# Designing a minibinder for a WhiB family regulator

How can a small protein cover a surface where oily and aromatic side chains lie among charged groups and exposed backbone? It must bury the former without stranding the latter. That is the problem posed by this site on a WhiB family transcriptional regulator from Scardovia wiggsiae.

Target sequence: MTSFRKTSAVRGKGSSVMAWQEAARCRGLSARRADELFFAERPTRSGTAQAVLFCHQCPVRCECAALGLAYSFEQGIFGGLPFYARKALRVLFYERVEVDHRAFERAAVRDRFVAFRDFIDKDPEVLVEAVVKGREDAHAAQRRRQATQPVQRVSRVPVGESVPMGAQGILF

Starting binder, 81 residues: MKTYLHIFEVEVNGKTYKVEVEFSGKMSMFRNAFRAIDKLAKENNLSDDDAFEIMYLISKKTSKPGGESIKIKPKDKIEEQ

The predicted pose of the binder on its target:
């Protein structure tokens, strides 16, 4: 038993892990409206843009984005950032904040949240950068997938001409 | 709108707690879970680290609508005590 584990088991009065969330702008929406806006099953360009603009005016958007990073959510919009933008934001974090990447990914989730929040708080414009970079990265990834996929082809040689005809049945 | 219930059994420092979270979608799940965990932490003097980890485990385990009972344990607290 080391000293690191035992002194943090008891929390002081008045602290709240959730306090910043009560200030979130989306708390003014019904849960249904918030699901449609931030967790659409079939996201549209227009719906995503509406969510981004809505979150831009949120007083705790930096904390919300940091939560999405720390918890590694792969769905939904956090702090105005869809997943592709949050992936880009994580890249920007590792480019600009000197941390041992492996040790950081194994750190306590609260420590990761604080680090991401502080990074965003120092320069909230990084949220805009993340959207722009995220779009660019997603487009580049799509082009790479298309470049590596087999070409969908009309058969230039009928299967029957190049396939033994016996046991394989009708080939034409 | 249809409402579902998740029931989480969370073990922290050798004690087990029941956290009930009602939801009709992802946003209601997040809102209700955060509120329930904040209340749990206040009532039981749980650390911020424990509260964040509990929410993390809950968020990782909830992938589908529907009532489910899920057991969750924080990973690393017991080895160091």
């Amino acid at each position: 038993m080391t000293s690191f584990r035992k002194t943090s088991a008891v929390r002081g009065k008045g602290s709240s892990v959730m306090a910043w969330q009560e200030a979130a702008r989306c708390r003014g929406l019904s849960a249904r409206r918030a699901d449609e806006l931030f967790f659409a099953e079939r996201p549209t360009r227009s719906g995503t843009a509406q969510a981004v603009l809505f979150c831009h005016q949120c007083p705790v958007r930096c904390e919300c984005a940091a939560l999405g990073l720390a918890y590694s959510f792969e769905q939904g919009i956090f702090g105005g950032l869809p997943f592709y933008a949050r992936k880009a934001l994580r890249v920007l974090f590792y480019e600009r904040v000197e941390v041992d990447h492996r040790a950081f990914e194994r750190a306590a989730v609260r420590d990761r949240f604080v680090a991401f929040r502080d990074f965003i708080d120092k320069d909230p414009e990084v949220l805009v950068e993340a959207v722009v970079k995220g779009r660019e990265d997603a487009h580049a990834a799509q082009r790479r997938r298309q470049a590596t996929q087999p070409v969908q082809r009309v058969s230039r040689v009928p299967v029957g001409e190049s396939v033994p005809m016996g046991a394989q049945g009708i080939l034409f | 709108m249809k409402t579902y219930l998740h029931i989480f059994e969370v073990e922290v420092n050798g004690k087990t707690y029941k956290v009930e979270v009602e939801f009709s979608g992802k946003m209601s799940m997040f809102r209700n879970a955060f509120r329930a965990i904040d209340k749990l932490a206040k009532e039981n003097n749980l650390s911020d680290d424990d509260a964040f980890e509990i929410m993390y485990l809950i968020s990782k385990k909830t992938s589908k609508p529907g009532g489910e009972s899920i057991k969750i344990k924080p990973k690393d607290k017991i080895e160091e005590q």

All structures here are computed, and calculation rather than experiment decides whether a change strengthens, weakens or maintains binding. Each trial makes substitutions in the reference, the best design so far, which is initially the starting binder. Substituted residues always belong to the binder.

## Trial 1

Problem: What follows from isoleucine in place of Ser28, in helix 1, and asparagine in place of Ala51, in helix 2?

Solution: The pair is strongly disfavored by the calculation. Ser28 only grazes target Ala31, and Ala51 target Val17. The variant has no reliable modelled placement, so crowding by either larger side chain is only a guess.

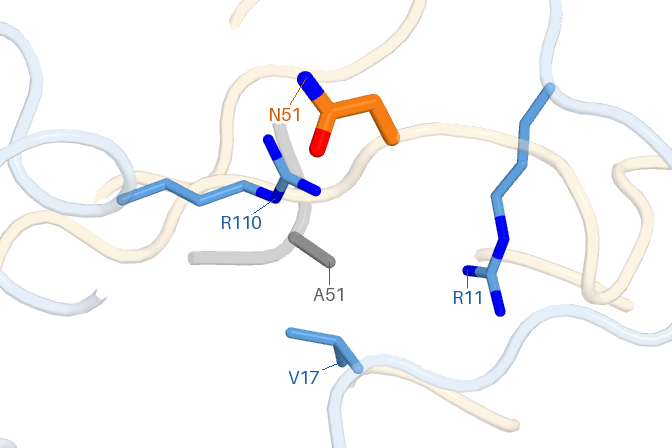
Asparagine in place of Ala51, overlaid on the earlier pose near target Val17 and Arg110, with the old side chain gray, the new one orange and target residues blue. These views use one predicted model apiece and draw its polar contacts as dashes; some don't hold up in repeat predictions, and the text doesn't count them.

## Trial 2

Problem: How does the binder fare with leucine in place of Phe34, in helix 1, and lysine in place of Leu46, in a loop?

Solution: The calculation strongly disfavors it. Phe34 rests against target Met18, Gln21 and Leu67, while Leu46 makes no lasting target contact. No dependable pose emerges, and either the reshaped contact or a disturbed binder fold could be responsible.

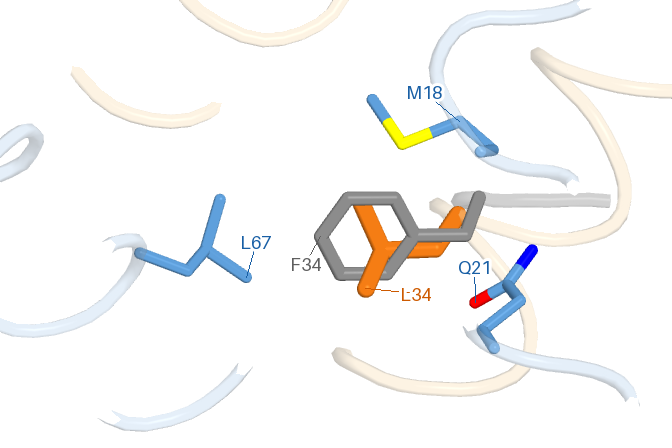
Leucine in place of Phe34, with target Met18, Gln21 and Leu67.

## Trial 3

Problem: Helix 2 receives methionine in place of Phe52 and phenylalanine in place of Tyr56. What happens?

Solution: These substitutions are heavily disfavored. The binder shifts, yet position 52 still meets target Val17, Tyr71, Val109, Arg110 and Phe113, and position 56 still meets target Tyr71 and Val109. Unchanged partners explain little, though flexible methionine may fill the space less well than a ring, or the lost hydroxyl may matter.

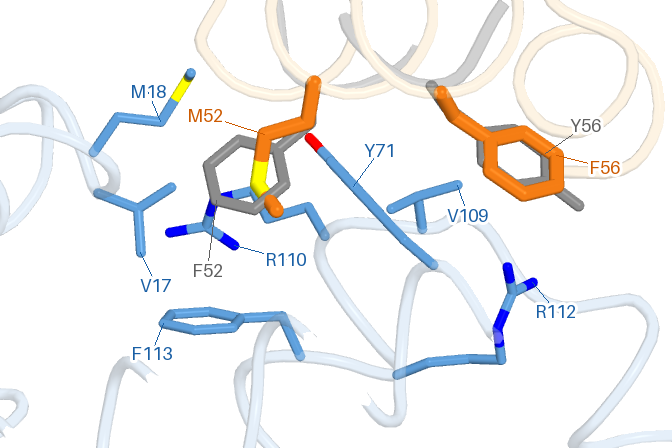
Methionine in place of Phe52 and phenylalanine in place of Tyr56, with target Val17, Tyr71, Val109 and Phe113.

## Trial 4

Problem: What is the effect of arginine in place of Lys42, in helix 1, and aspartate in place of Glu80, in a loop?

Solution: The calculation disfavors the pair. Both charges are preserved, and neither position steadily touches the target before or after. The pose moves, but the contacts offer no explanation.

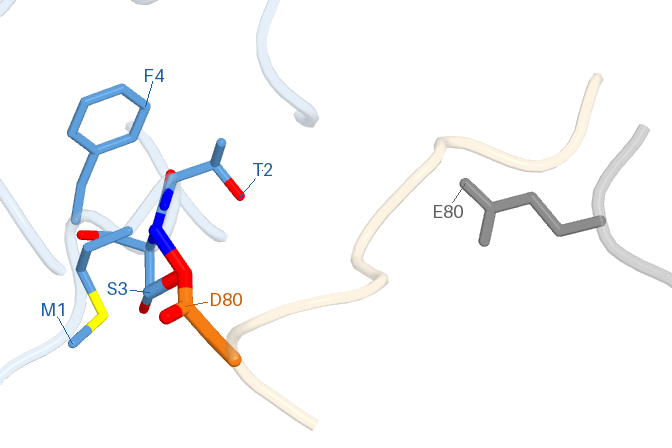
Aspartate in place of Glu80, with the old binder overlaid on the new pose and target Met1 through Phe4 drawn.

## Trial 5

Problem: What comes of glutamate in place of Lys42 and, in helix 2, threonine in place of Asp48 and leucine in place of Met55?

Solution: The combination is strongly disfavored. Thr48 still touches target Arg110 but cannot keep aspartate's salt bridge. Leu55 reaches target Met18 as well as Tyr71, and Glu42 stays clear of the target. As the binder shifts, its Met27 loses target Phe38 and its Phe34 loses target Leu67. The broken bridge is a plausible cost, though not an isolated one.

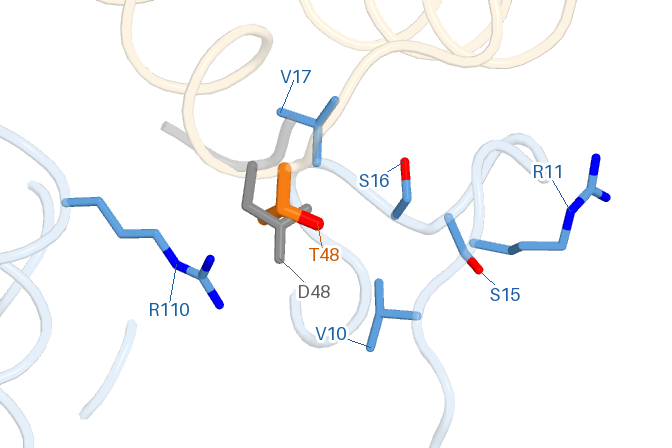
Threonine in place of Asp48, with target Ser16, Val17 and Arg110.

## Trial 6

Problem: How does the calculation judge tyrosine in place of Phe34 together with lysine in place of Met55?

Solution: It disfavors them by a wide margin. Tyr34 only brushes target Gln21 and Tyr71, and Lys55 only brushes target Met18 and Tyr71, where the old side chains sat firmly. The pose changes, and binder Phe30 loses target Phe78. An added hydroxyl or charge may fit poorly on this largely nonpolar patch.

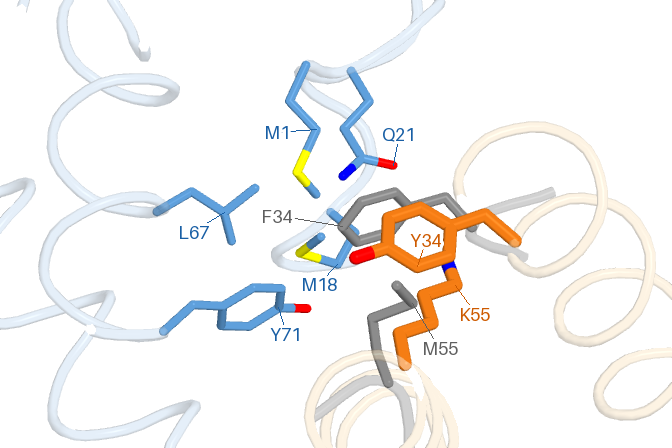
Tyrosine in place of Phe34 and lysine in place of Met55, with target Met18, Gln21, Leu67 and Tyr71.

## Trial 7

Problem: Helix 1 takes leucine in place of Asn32 and tyrosine in place of Phe34. What results?

Solution: This variant is strongly disfavored. Asn32 has no steady target partner to lose, and the new design cannot be placed with confidence. Tyr34 now appears in two poor results, which suggests that a larger ring suits this spot badly, although it is never tested alone.

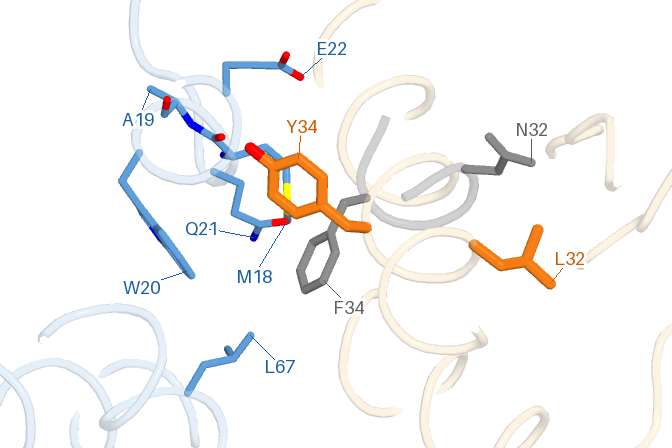
Tyrosine in place of Phe34 and leucine in place of Asn32, overlaid on the earlier pose near target Met18, Gln21 and Leu67.

## Trial 8

Problem: What follows from serine in place of Asp49 and histidine in place of Met55, both in helix 2?

Solution: The calculation favors the pair, and this design becomes the reference. Ser49 still touches target Arg110, giving up a salt bridge but also removing a negative charge near target Asp111. His55 keeps methionine's contact with target Tyr71, adds a hydrogen bond to it and reaches target Met18. In the shifted pose, binder Phe52 also meets target Met18. A ring that both packs and hydrogen-bonds may suit this spot better than leucine or lysine, though serine could share the credit.

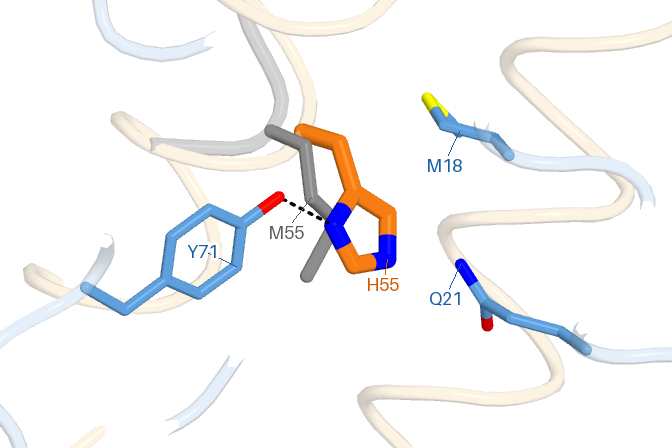
Histidine in place of Met55, with target Met18, Gln21 and Tyr71.

## Trial 9

Problem: How does helix 1 respond to leucine in place of Met27 and glutamate in place of Arg35?

Solution: The result is disfavored by the calculation. Glu35 turns a like-charge encounter with target Arg27 into a salt bridge. Leu27 keeps the backbone hydrogen bond to target Asp35 and the contacts with target Ala34 and Phe39, but loses target Ala31. Binder Phe30 also loses target Phe78. The new bridge apparently does not make up for thinner packing.

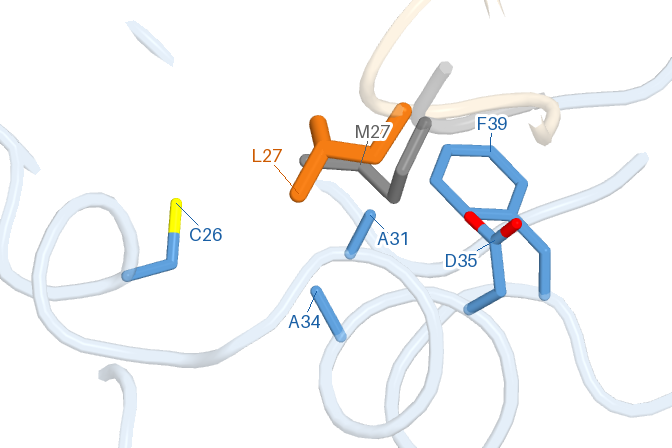
Leucine in place of Met27, with target Ala31, Ala34, Asp35 and Phe39.

## Trial 10

Problem: What happens with glycine in place of Phe34 and glutamate in place of Arg35?

Solution: The calculation is roughly indifferent, so the reference stands. Glycine gives up the ring's contacts with target Met18, Ala19, Gln21 and Glu22, while Glu35 again pairs with target Arg27. Either the effects offset each other, or Phe34 contributes less than its contacts suggest.

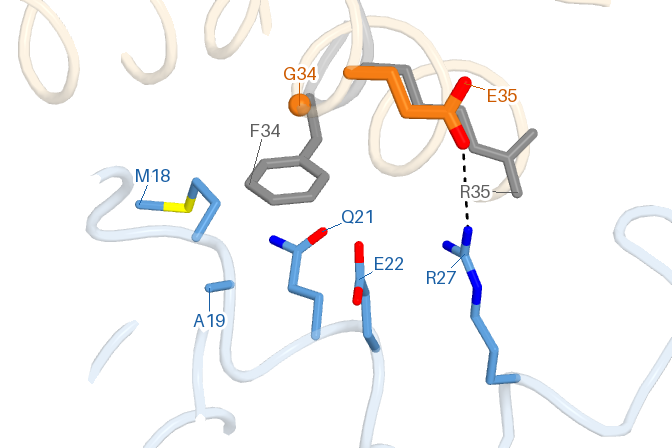
Glycine in place of Phe34 and glutamate in place of Arg35, with target Met18, Gln21, Glu22 and Arg27.

## Trial 11

Problem: What comes of serine in place of Phe30, in helix 1, with tryptophan in place of Glu53 and glutamine in place of Ser59, in helix 2?

Solution: The set is heavily disfavored. In the reference, Phe30 nestles among target Phe39, Tyr71, Phe73 and Phe78, Glu53 touches target Val109, and Ser59 touches target Tyr71. The variant yields no trustworthy pose. Emptying the aromatic cluster is the likeliest cause, but the substitutions cannot be separated.

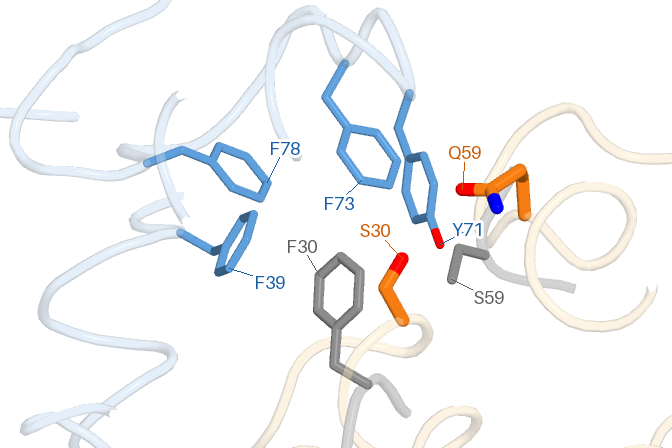
Serine in place of Phe30 and glutamine in place of Ser59, overlaid on the earlier pose near target Phe39, Tyr71, Phe73 and Phe78.

## Trial 12

Problem: How do histidine in place of Tyr56 and lysine in place of Ser59 fare?

Solution: The calculation strongly disfavors them. His56 retains target Tyr71 and Val109 as partners, while position 59 trades target Tyr71 for Phe73. Binder Lys60 loses its hydrogen bond to the backbone of target Tyr71. A smaller ring, or a charge beside the aromatic residues, may loosen this end of helix 2.

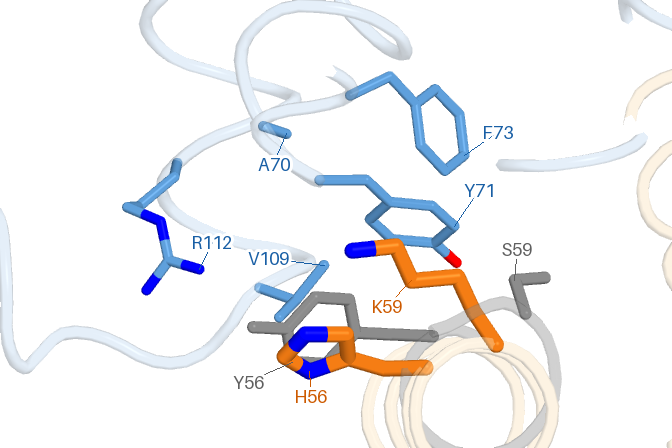
Histidine in place of Tyr56 and lysine in place of Ser59, with target Tyr71, Phe73 and Val109.

## Trial 13

Problem: What is the effect of tyrosine in place of Met27 and methionine in place of Glu53?

Solution: This pair is disfavored. Tyr27 gains a hydrogen bond to the backbone of target Cys26, but binder Arg31 loses its own. Binder Phe30 exchanges target Phe39 and Tyr71 for Leu67, and Met53 only skims target Val109, which glutamate touched more firmly. The bulky tyrosine may be unsettling its neighbors.

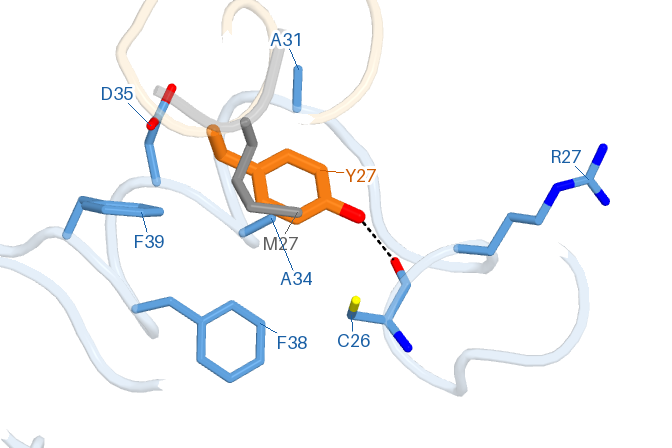
Tyrosine in place of Met27, with target Cys26, Ala34, Asp35 and Phe39.

## Trial 14

Problem: Helix 1 receives leucine in place of Met27, glycine in place of Phe34 and valine in place of Ile37. What results?

Solution: The calculation favors this design, which becomes the reference. Leu27 lies against target Cys26 and Ala34 and keeps the backbone bond to target Asp35. Gly34 scarcely reaches target Met18, and position 37 remains off the interface. The binder shifts, and its Asp38 gains hydrogen bonds to the backbone of target Val17 and Met18. Removing the ring may let the helix settle closer to that loop. Yet neither Leu27 nor Gly34 gave a gain when paired with Glu35, so the credit belongs to the combination.

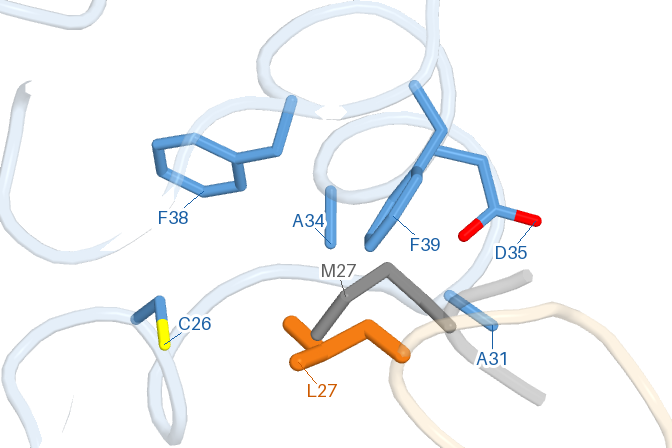
Leucine in place of Met27, with target Cys26, Ala34, Asp35 and Phe39.

## Trial 15

Problem: What follows from leucine in place of Arg31, in helix 1, and glutamine in place of Ser59?

Solution: Together they are favored by the calculation, and both are carried into the reference. Leu31 keeps contact with target Arg27 without bringing a positive charge, and adds target Gln21. Gln59, like the serine, touches target Tyr71 and Phe73. Binder Leu27 gains target Phe39, while binder Phe30 trades it for Leu67. Less repulsion and better packing plausibly help. The result also suggests that Gln59 was not the main trouble in trial 11.

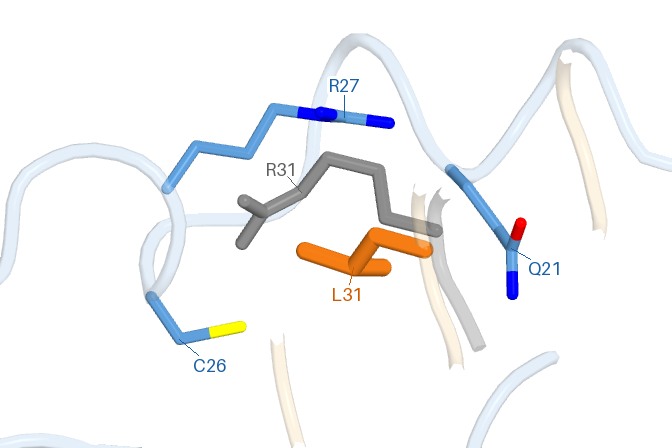
Leucine in place of Arg31, with target Gln21, Cys26 and Arg27.

## Trial 16

Problem: How does the binder fare with tyrosine in place of Leu31, lysine in place of Asp38 and aspartate in place of Glu53?

Solution: The calculation strongly disfavors it. Lys38 still touches target Met18 but loses aspartate's hydrogen bonds to the backbone of target Val17, Met18 and Ala19. Tyr31 adds target Cys26, and position 53 remains marginal beside target Val109. The pose moves, and binder Phe30 loses target Phe78. Lysine cannot accept hydrogen bonds from backbone amides, making it the leading suspect.

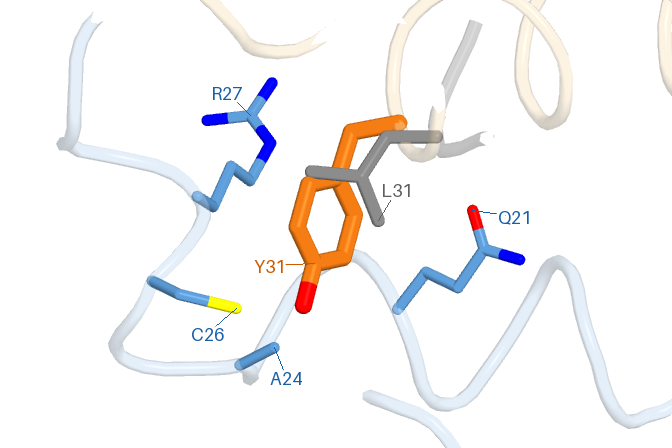
Tyrosine in place of Leu31, with target Gln21, Cys26 and Arg27.

## What this target wants

The best design overall comes from trial 15. It carries Leu27, Leu31, Gly34, Val37, Ser49, His55 and Gln59, has a confidently predicted interface, and is strongly favored over the start by the calculation.

Final binder: MKTYLHIFEVEVNGKTYKVEVEFSGKLSMFLNAGRAVDKLAKENNLSDSDAFEIHYLIQKKTSKPGGESIKIKPKDKIEEQ

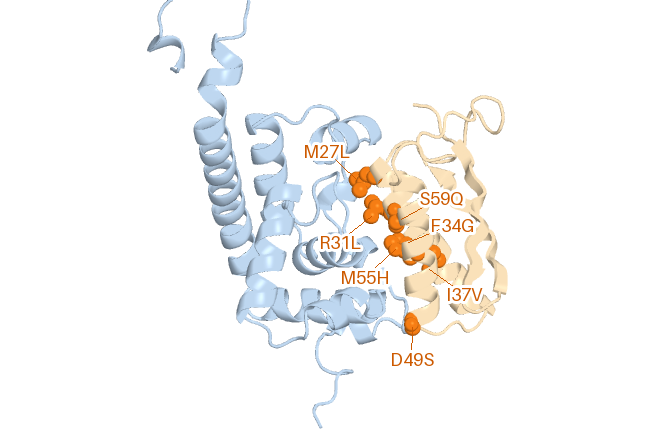
The final complex, with the target pale blue, the binder pale orange and side chains that differ from the start shown as orange spheres.

On binder helix 1, the predictions favor Phe30 against target Leu67, Phe73 and Phe78, flanked by medium-sized nonpolar side chains at 27 and 31. They favor glycine at 34 in combination with Leu27 and Val37, and aspartate at 38 to bind the backbone of target Val17 through Ala19.

On binder helix 2, they favor Phe52 among target Val17, Met18, Tyr71, Val109 and Phe113, with Tyr56 alongside and His55 hydrogen-bonded to target Tyr71. Asp48 lies by target Arg110, and neutral polar residues suit 49 and 59.

Because substitutions always come in groups, the warnings are inferences. The predictions argue against replacing the aromatic residues at 30, 52 and 56, against tyrosine at 27, 31 or 34, against lysine at 38, 55 or 59, and against accepting thinner packing for the sake of a new salt bridge.